The target is the bacterial nitrogenase-stabilizing/protective protein NifW.

Target sequence: MTDDEFDLDLSELSSAEDFLDYFAIAYEPAVVQVNRLHILQRFHDYLEQVDEMPDSTQARWALHADLLKAAYQDFLASNAATEKVFRVFRMNEPRSVAVPLSDLTKQVPHAPPV

Starting nanobody binder, numbered sequentially along the chain: QVQLQESGGGLVQAGGSLRLSCAASGRVPAFQKMGWYRQAPGKEREFVATIRFLGRTNYADSVKGRFTISRDNAKNTVYLQMNSLKPEDTAVYYCAAYAMVPYYNTGGGIETTYWGQGTQVTVSS

Co-folded model of the target and the binder:
């Protein structure tokens, strides 16, 4: 898979379920139904905190999968203690952020804490 | 193991239509891309059509306007509607599915392409 193909796929994903399915993350539908847009906002927040995006498409894919999984897992317990984020990824500006801010803001303009 | 099973091939007269199906079974990952390739006797396998996860398509020039690819993600199935068939379309048609899945102990993804066994399409004049 090329960087261009990956970026085009990402630009087309919109629902939390689409993202979770695309990255092969198993999830409980009930958790996602309640937290759908909060999960996407958390995922975007984690991506913005990445200090340096990996160069290979395979590593970029894996980083997105890891951050989305972390975002989903934050809502399994649904309490403030589980929202303390382990900031393990830092990059300068993410170059090919998988989720365009405009698409997220159309779905969740501002995600409150769960 | 993922297995792909094609169906819908057969013999048809020129100008006719066929619809191919390919269903994935086993521990099926999300397929970022599914597609169809074909191989005529004595020739190399050639691209026919692909469809990505949310429906973006790509076609070989030789089939544009005659063939339509579609997919059903809930059934892990890809289809090829073949209209206005020509004798030149005679080939074994192979289903392909592409997945990248997490490789949890390496911090990366692994790319895998799965292939079906093929289904014969014969277009008589």

All structures and binding outcomes described here come from computational prediction, and none has been measured.

Variant 1. Binder Gly109, in the CDR3 loop, only grazes target Gln58, Trp61 and Ala62. Assume G109A is introduced. Is binding to the target predicted to drop?

Result: No, it is predicted to rise, and this variant becomes the running best. Ala109 rests against target Trp61. The added methyl group probably gives the indole ring a small nonpolar partner that glycine cannot supply.

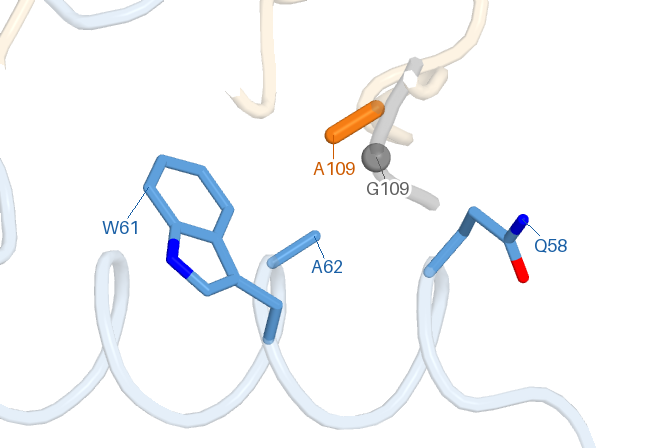
G109A near target Gln58, Trp61 and Ala62, with the old binder overlaid on the new pose, the old residue gray, the new one orange and target residues blue. Here and below, any dashes link polar atoms that lie close in one sampled model; the description keeps to bonds found in a majority of the models.

Variant 2. In the running best, binder Pro102 in CDR3 makes no lasting contact with the target. Would P102Y make the binder better?

Result: Probably not; it looks worse, and proline stays. Tyr102 lies against target Trp61, Ala62 and Asp66 and hydrogen-bonds to Asp66. The pose shifts, and binder Lys33 gains a salt bridge to target Glu5. These added contacts do not explain the decline, though the rigid proline may help shape the loop.

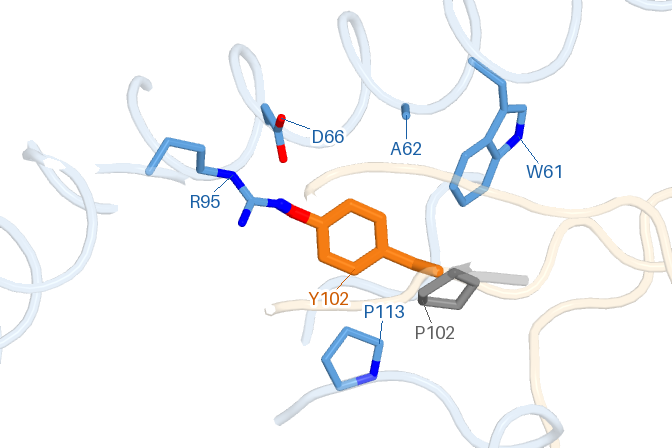
P102Y near target Trp61, Ala62 and Asp66, with the old binder overlaid on the new pose.

Variant 3. Binder Lys33 in CDR1 brushes target Glu5, while binder Glu111 in CDR3 hydrogen-bonds to the backbone of target Met1 and sits against Met1 and Gln58. Might a variant with K33F and E111L be expected to bind more poorly?

Result: Yes, far poorer binding is expected, and neither swap is kept. The binder can no longer be placed reliably on the target. Replacing two charged side chains with hydrophobic ones may remove useful polar interactions, but the effects of the swaps cannot be separated.

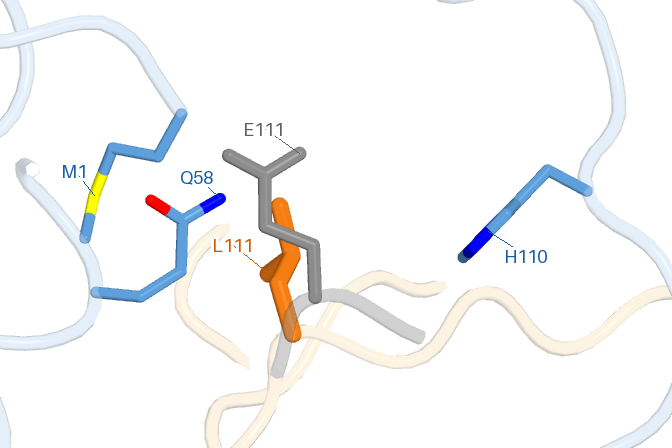
E111L near target Met1, Gln58 and His110, with the variant overlaid on the earlier design's pose.

Variant 4. Binder Arg52 in CDR2 leans on target Glu5 and forms salt bridges with Glu5 and Asp9. How is R52N predicted to alter the interaction between binder and target?

Result: The predicted interaction is greatly diminished, so arginine stays. No dependable binding arrangement emerges. Asparagine is short and neutral, and it probably cannot replace a long, positive side chain reaching toward this acidic target helix.

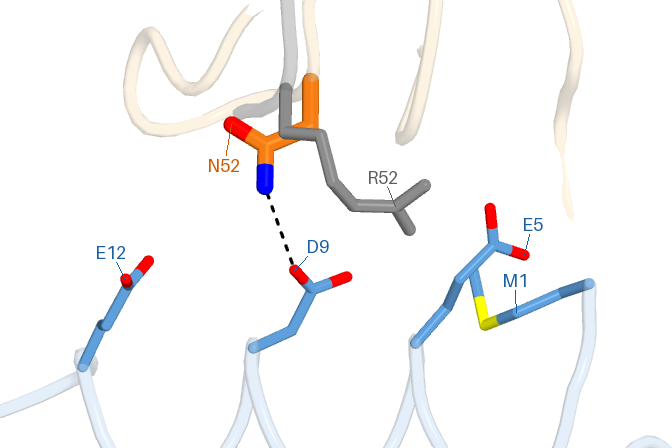
R52N with target Met1, Glu5, Asp9 and Glu12.

Variant 5. Binder Leu54 in CDR2 rests on target Glu12 and Leu13. How does L54K alter the way the binder recognises the target?

Result: Predicted recognition improves, and L54K joins G109A in the running best. In a shifted pose, Lys54 keeps both contacts and also reaches target Asp18, forming a salt bridge. Lysine's hydrocarbon stem probably stands in for leucine while its charged tip adds a favorable pairing.

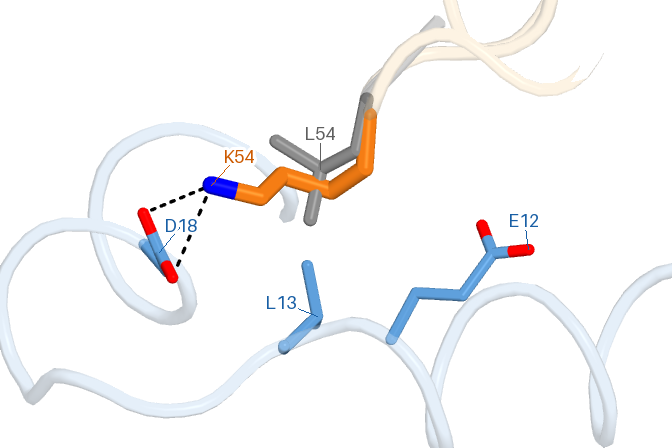
L54K with target Glu12, Leu13 and Asp18.

Variant 6. Binder Ala30 in CDR1 makes only glancing contact with target Asp21, Tyr22 and Ala24. Would A30L be considered an affinity-maturing change?

Result: No, predicted affinity stays about flat, and the swap is not kept. Leu30 meets target Asp21, the pose moves, and binder Pro29 settles against target Ala24. A larger hydrophobic side chain may have little to gain beside a charged aspartate.

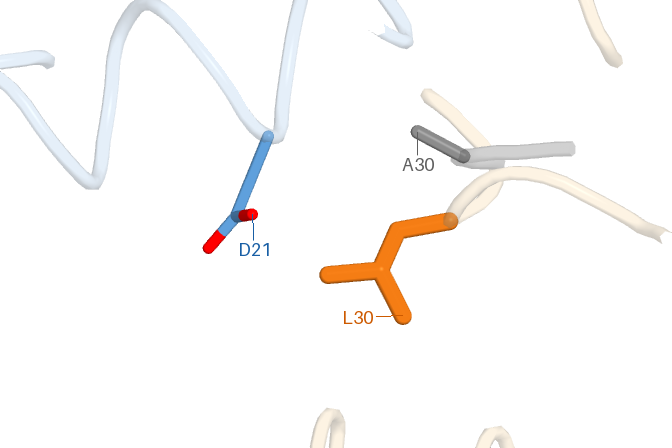
A30L beside target Asp21, with the old binder overlaid on the new pose.

Variant 7. Binder Glu111 hydrogen-bonds to the backbone of target Met1 and touches target Gln58. Assume E111F is introduced. Is binding predicted to drop?

Result: Yes, it is predicted to drop, so glutamate stays. Phe111 lies against target Met1 without the hydrogen bond or the Gln58 contact, and binder Pro102 loses a contact it makes with target Trp61 in the running best. Nonpolar packing appears to be a poor substitute for glutamate's hydrogen bond.

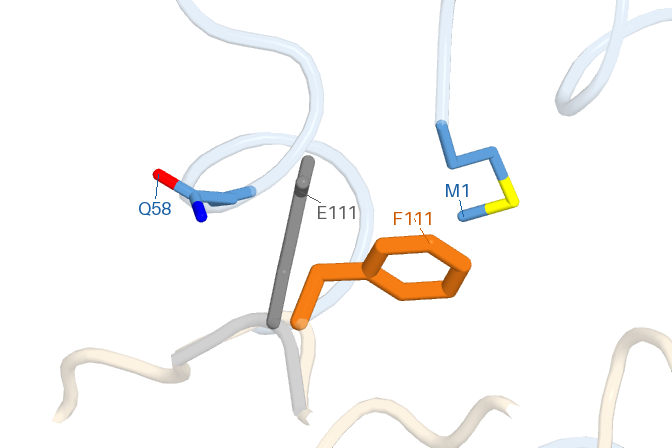
E111F with target Met1 and Gln58.

Variant 8. Binder Lys54 lies along target Glu12 and Leu13 and pairs with Asp18, while binder Met100 in CDR3 touches target Met1, Gln58 and Trp61. Would K54L together with M100F make the binder better?

Result: Probably not; it looks far worse, and both swaps are dropped. Leu54 keeps target Glu12 and Leu13 but loses Asp18. Phe100 retains methionine's partners and adds target Thr57. Binder Gln32 gains contact with target Met1, and binder Lys33 and Arg52 with target Glu5, while binder Glu111 leaves target Gln58. Given variant 5, the lost Asp18 salt bridge probably contributes, but the effect of Phe100 alone is unknown.

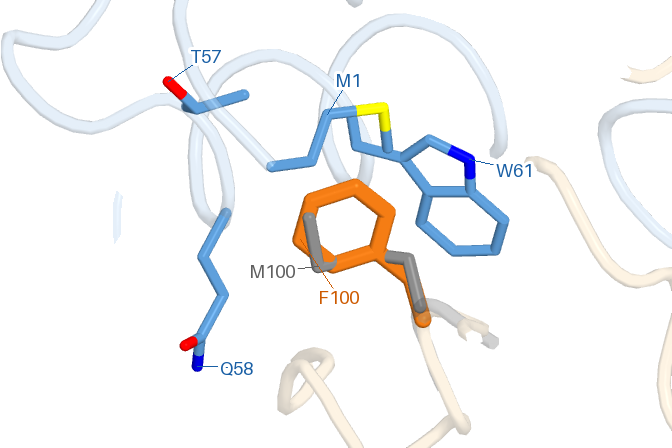
M100F with target Met1, Thr57, Gln58 and Trp61.

Variant 9. Binder Ala30 skims target Asp21, Tyr22 and Ala24, and binder Lys54 spans target Glu12, Leu13 and Asp18. Might a variant with A30Y and K54H be expected to bind more poorly?

Result: Yes, much poorer binding is expected, and the running best stands. Tyr30 rests on target Asp21 and Tyr22. His54 sits against target Leu8, Asp9 and Glu12, hydrogen-bonding to Asp9. Binder Phe53 trades target Asp21 for Asp9 and Glu12, and binder Pro102 reaches target Ala24. Binder Arg56 loses its salt bridge to target Asp9 and its packing against Glu12. Mostly neutral histidine may disrupt the charge pairing of CDR2, although either swap could be responsible.

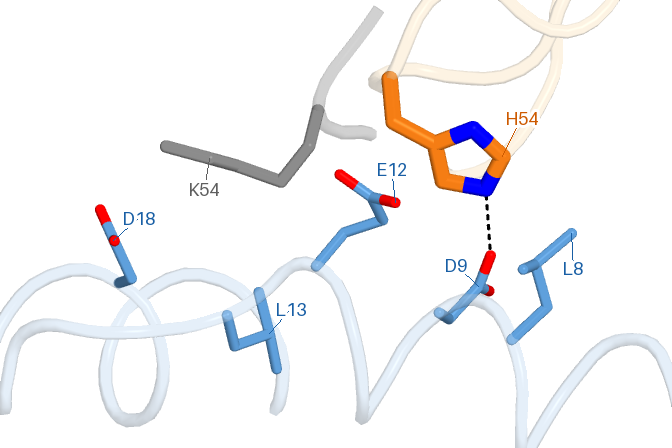
K54H with target Leu8, Asp9, Glu12, Leu13 and Asp18.

Variant 10. Binder Lys54 touches target Glu12 and Leu13 and forms a salt bridge with Asp18. How is K54R predicted to alter the interaction?

Result: It leaves the predicted interaction essentially unaltered, and lysine is retained. Arg54 makes the same contacts, including the salt bridge. This suggests that either long, positive side chain can serve here.

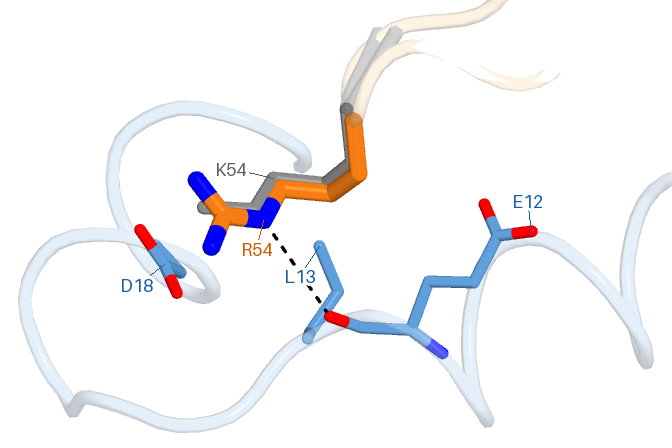
K54R with target Glu12, Leu13 and Asp18.

Variant 11. Binder Ala109 sits against target Trp61. How does A109Y alter the way the binder recognises the target?

Result: Predicted recognition is about unchanged, so the running best keeps alanine. Tyr109 covers target Trp61 and Ala62, but binder Pro102 loses its contact with Trp61. The gain and the loss may roughly cancel.

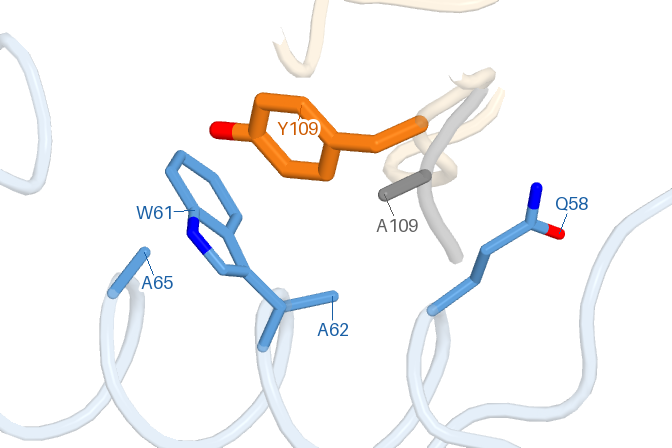
A109Y with target Gln58, Trp61, Ala62 and Ala65.

Variant 12. Binder Lys54 runs past target Glu12 and Leu13 to its charged partner, Asp18. Would K54I be considered an affinity-maturing change?

Result: No, it sharply erodes predicted affinity and is discarded. Ile54 still touches target Glu12 and Leu13 but has no contact with Asp18. As with leucine, hydrophobic contact alone seems unable to match a side chain that also supplies the salt bridge.

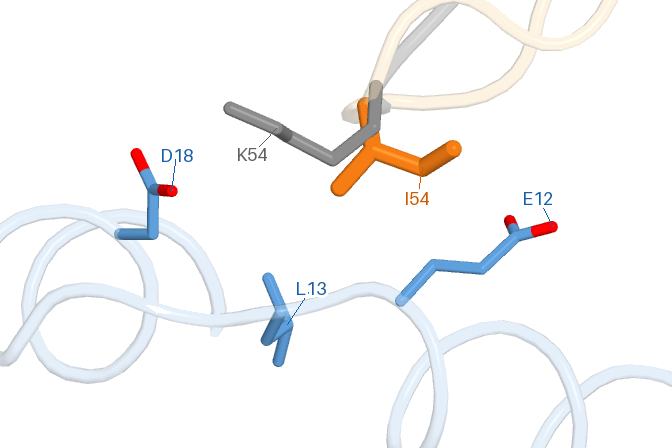
K54I with target Glu12, Leu13 and Asp18.

Variant 13. Binder Tyr98 in CDR3 rests against target Met1 and hydrogen-bonds to its backbone. Assume Y98D is introduced. Is binding predicted to drop?

Result: No, it is predicted to rise, and Y98D joins G109A and L54K in the running best. Asp98 has no persistent target contact, while binder Glu111 now lies against target Met1 instead of Gln58. The contacts do not explain the improvement.

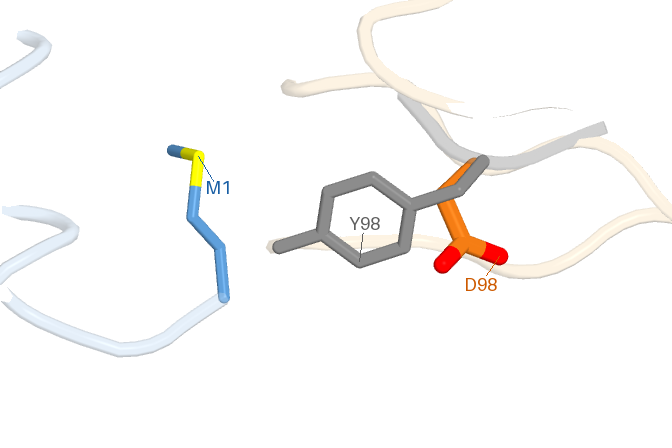
Y98D beside target Met1.

Variant 14. In the running best, binder Ala30 touches target Tyr22 and binder Ala109 touches target Trp61. Would A30P together with A109V make the binder better?

Result: Probably, yes, and both swaps enter the running best. Pro30 meets target Asp21 and Ala24, and Val109 spreads across target Gln58, Trp61 and Ala62. Binder Glu111 gains a backbone hydrogen bond to target Gln58. Proline may steady CDR1 and valine may fit the helix surface more fully, but neither can be credited alone.

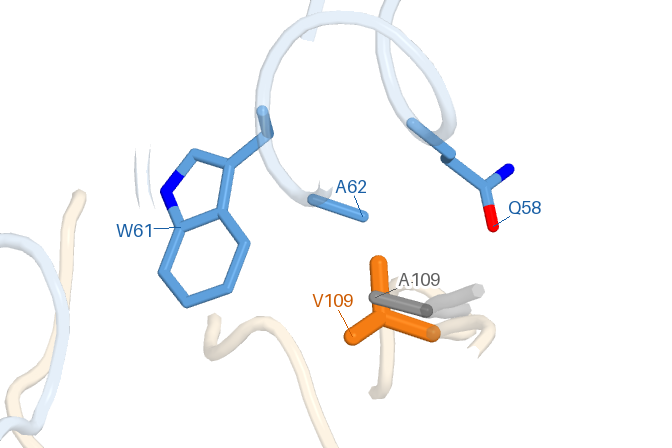
A109V with target Gln58, Trp61 and Ala62.

Variant 15. Binder Phe53 in CDR2 nestles among target Leu13, Asp21 and Tyr22. Might the F53I variant be expected to bind more poorly?

Result: Yes, far poorer binding is expected, so phenylalanine stays. Ile53 reaches only target Tyr22. Binder Lys54 loses its packing against target Asp18, and binder Glu111 loses its backbone hydrogen bond to target Gln58. Isoleucine is also hydrophobic, so the size and flat shape of the phenyl ring probably matter.

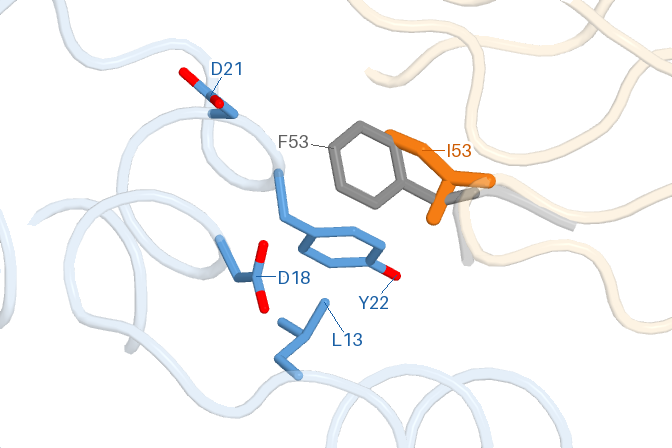
F53I with target Leu13, Asp18, Asp21 and Tyr22.

Variant 16. The ring of binder Phe53 contacts target Leu13, Asp21 and Tyr22. How is F53H predicted to alter the interaction?

Result: The predicted interaction is greatly diminished, and the swap is not kept. His53 retains only target Tyr22, and binder Lys54 and Glu111 suffer the same losses as with isoleucine. A smaller, more polar ring appears insufficient, suggesting that this site favors one that is both large and nonpolar.

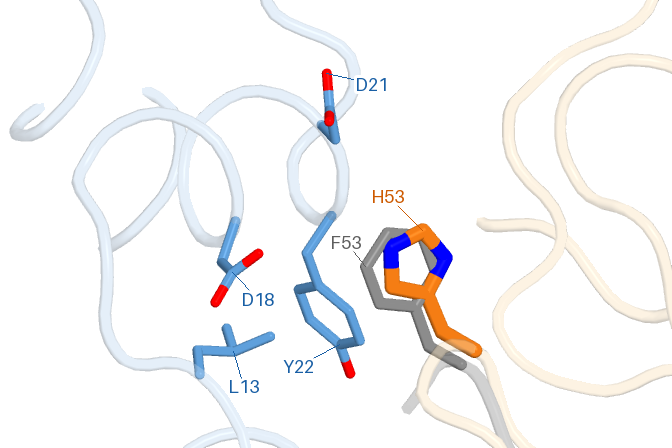
F53H with target Leu13, Asp18, Asp21 and Tyr22.

Variant 17. Binder Lys54 contacts target Glu12, Leu13 and Asp18, and binder Val109 contacts target Gln58, Trp61 and Ala62. How do K54A and V109G together alter the way the binder recognises the target?

Result: Predicted recognition worsens, and neither swap is carried forward. Ala54 touches only target Glu12, and Gly109 makes just a backbone-to-backbone hydrogen bond with target Gln58. Binder Pro102 regains target Trp61, while binder Glu111 loses its backbone hydrogen bond to Gln58. The missing salt bridge and reduced packing probably both count, though their shares are unknown.

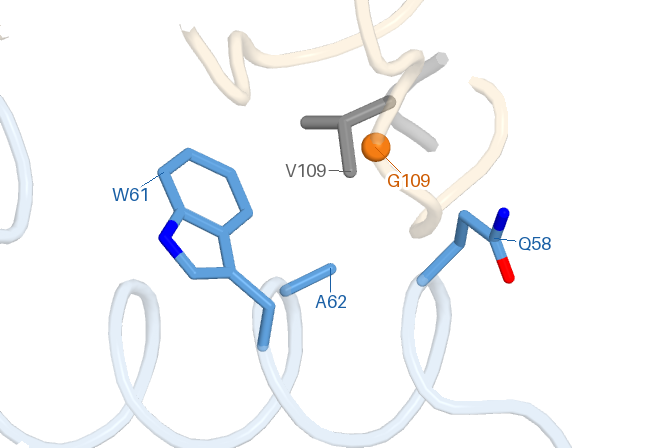
V109G with target Gln58, Trp61 and Ala62.

The best design overall is variant 14, which differs from the start by A30P, L54K, Y98D and G109V. It ranks far above the starting design, and its interface is predicted with confidence.

Final sequence: QVQLQESGGGLVQAGGSLRLSCAASGRVPPFQKMGWYRQAPGKEREFVATIRFKGRTNYADSVKGRFTISRDNAKNTVYLQMNSLKPEDTAVYYCAADAMVPYYNTGGVIETTYWGQGTQVTVSS

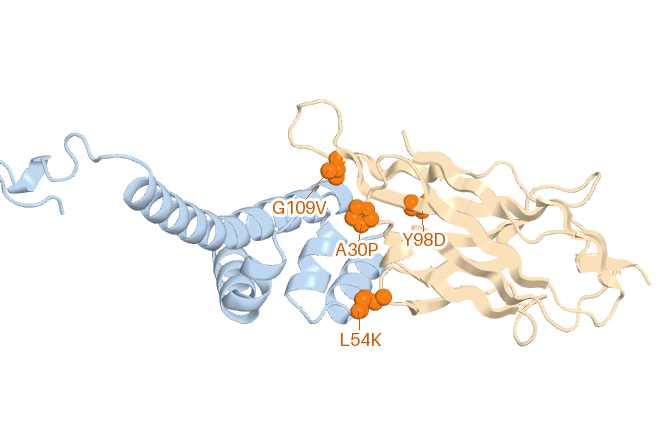
The whole final complex, with the target pale blue, the binder pale orange and the side chains that differ from the start shown as orange spheres.

Against NifW, the predictions favor a positively charged CDR2 facing the target's acidic helices. Binder Arg52 pairs with target Asp9, and lysine or arginine at binder position 54 pairs with target Asp18. Binder Arg56 bridges to target Asp9 and Glu12, although no swap tests it. Amid these charges, binder position 53 favors phenylalanine against target Leu13, Asp21 and Tyr22.

In CDR3, the predictions favor nonpolar contact around target Trp61, supplied by binder Met100 and a compact side chain such as alanine or valine at 109. They also favor binder Glu111, which hydrogen-bonds to the backbone of target Met1, and aspartate over tyrosine at binder position 98, for unclear reasons. In CDR1, the untested Gln32 hydrogen-bonds to the backbone of target Tyr22, and binder Pro30 is supported only in combination with Val109.

The binder changes to avoid, according to these predictions, are removing the positive charge at 52 or 54, replacing Phe53 with a smaller side chain, and making 111 hydrophobic. Glycine at 109 and tyrosine at 102 are also disfavored. Extra bulk, as with Leu30 or Tyr109, brings no predicted gain on its own.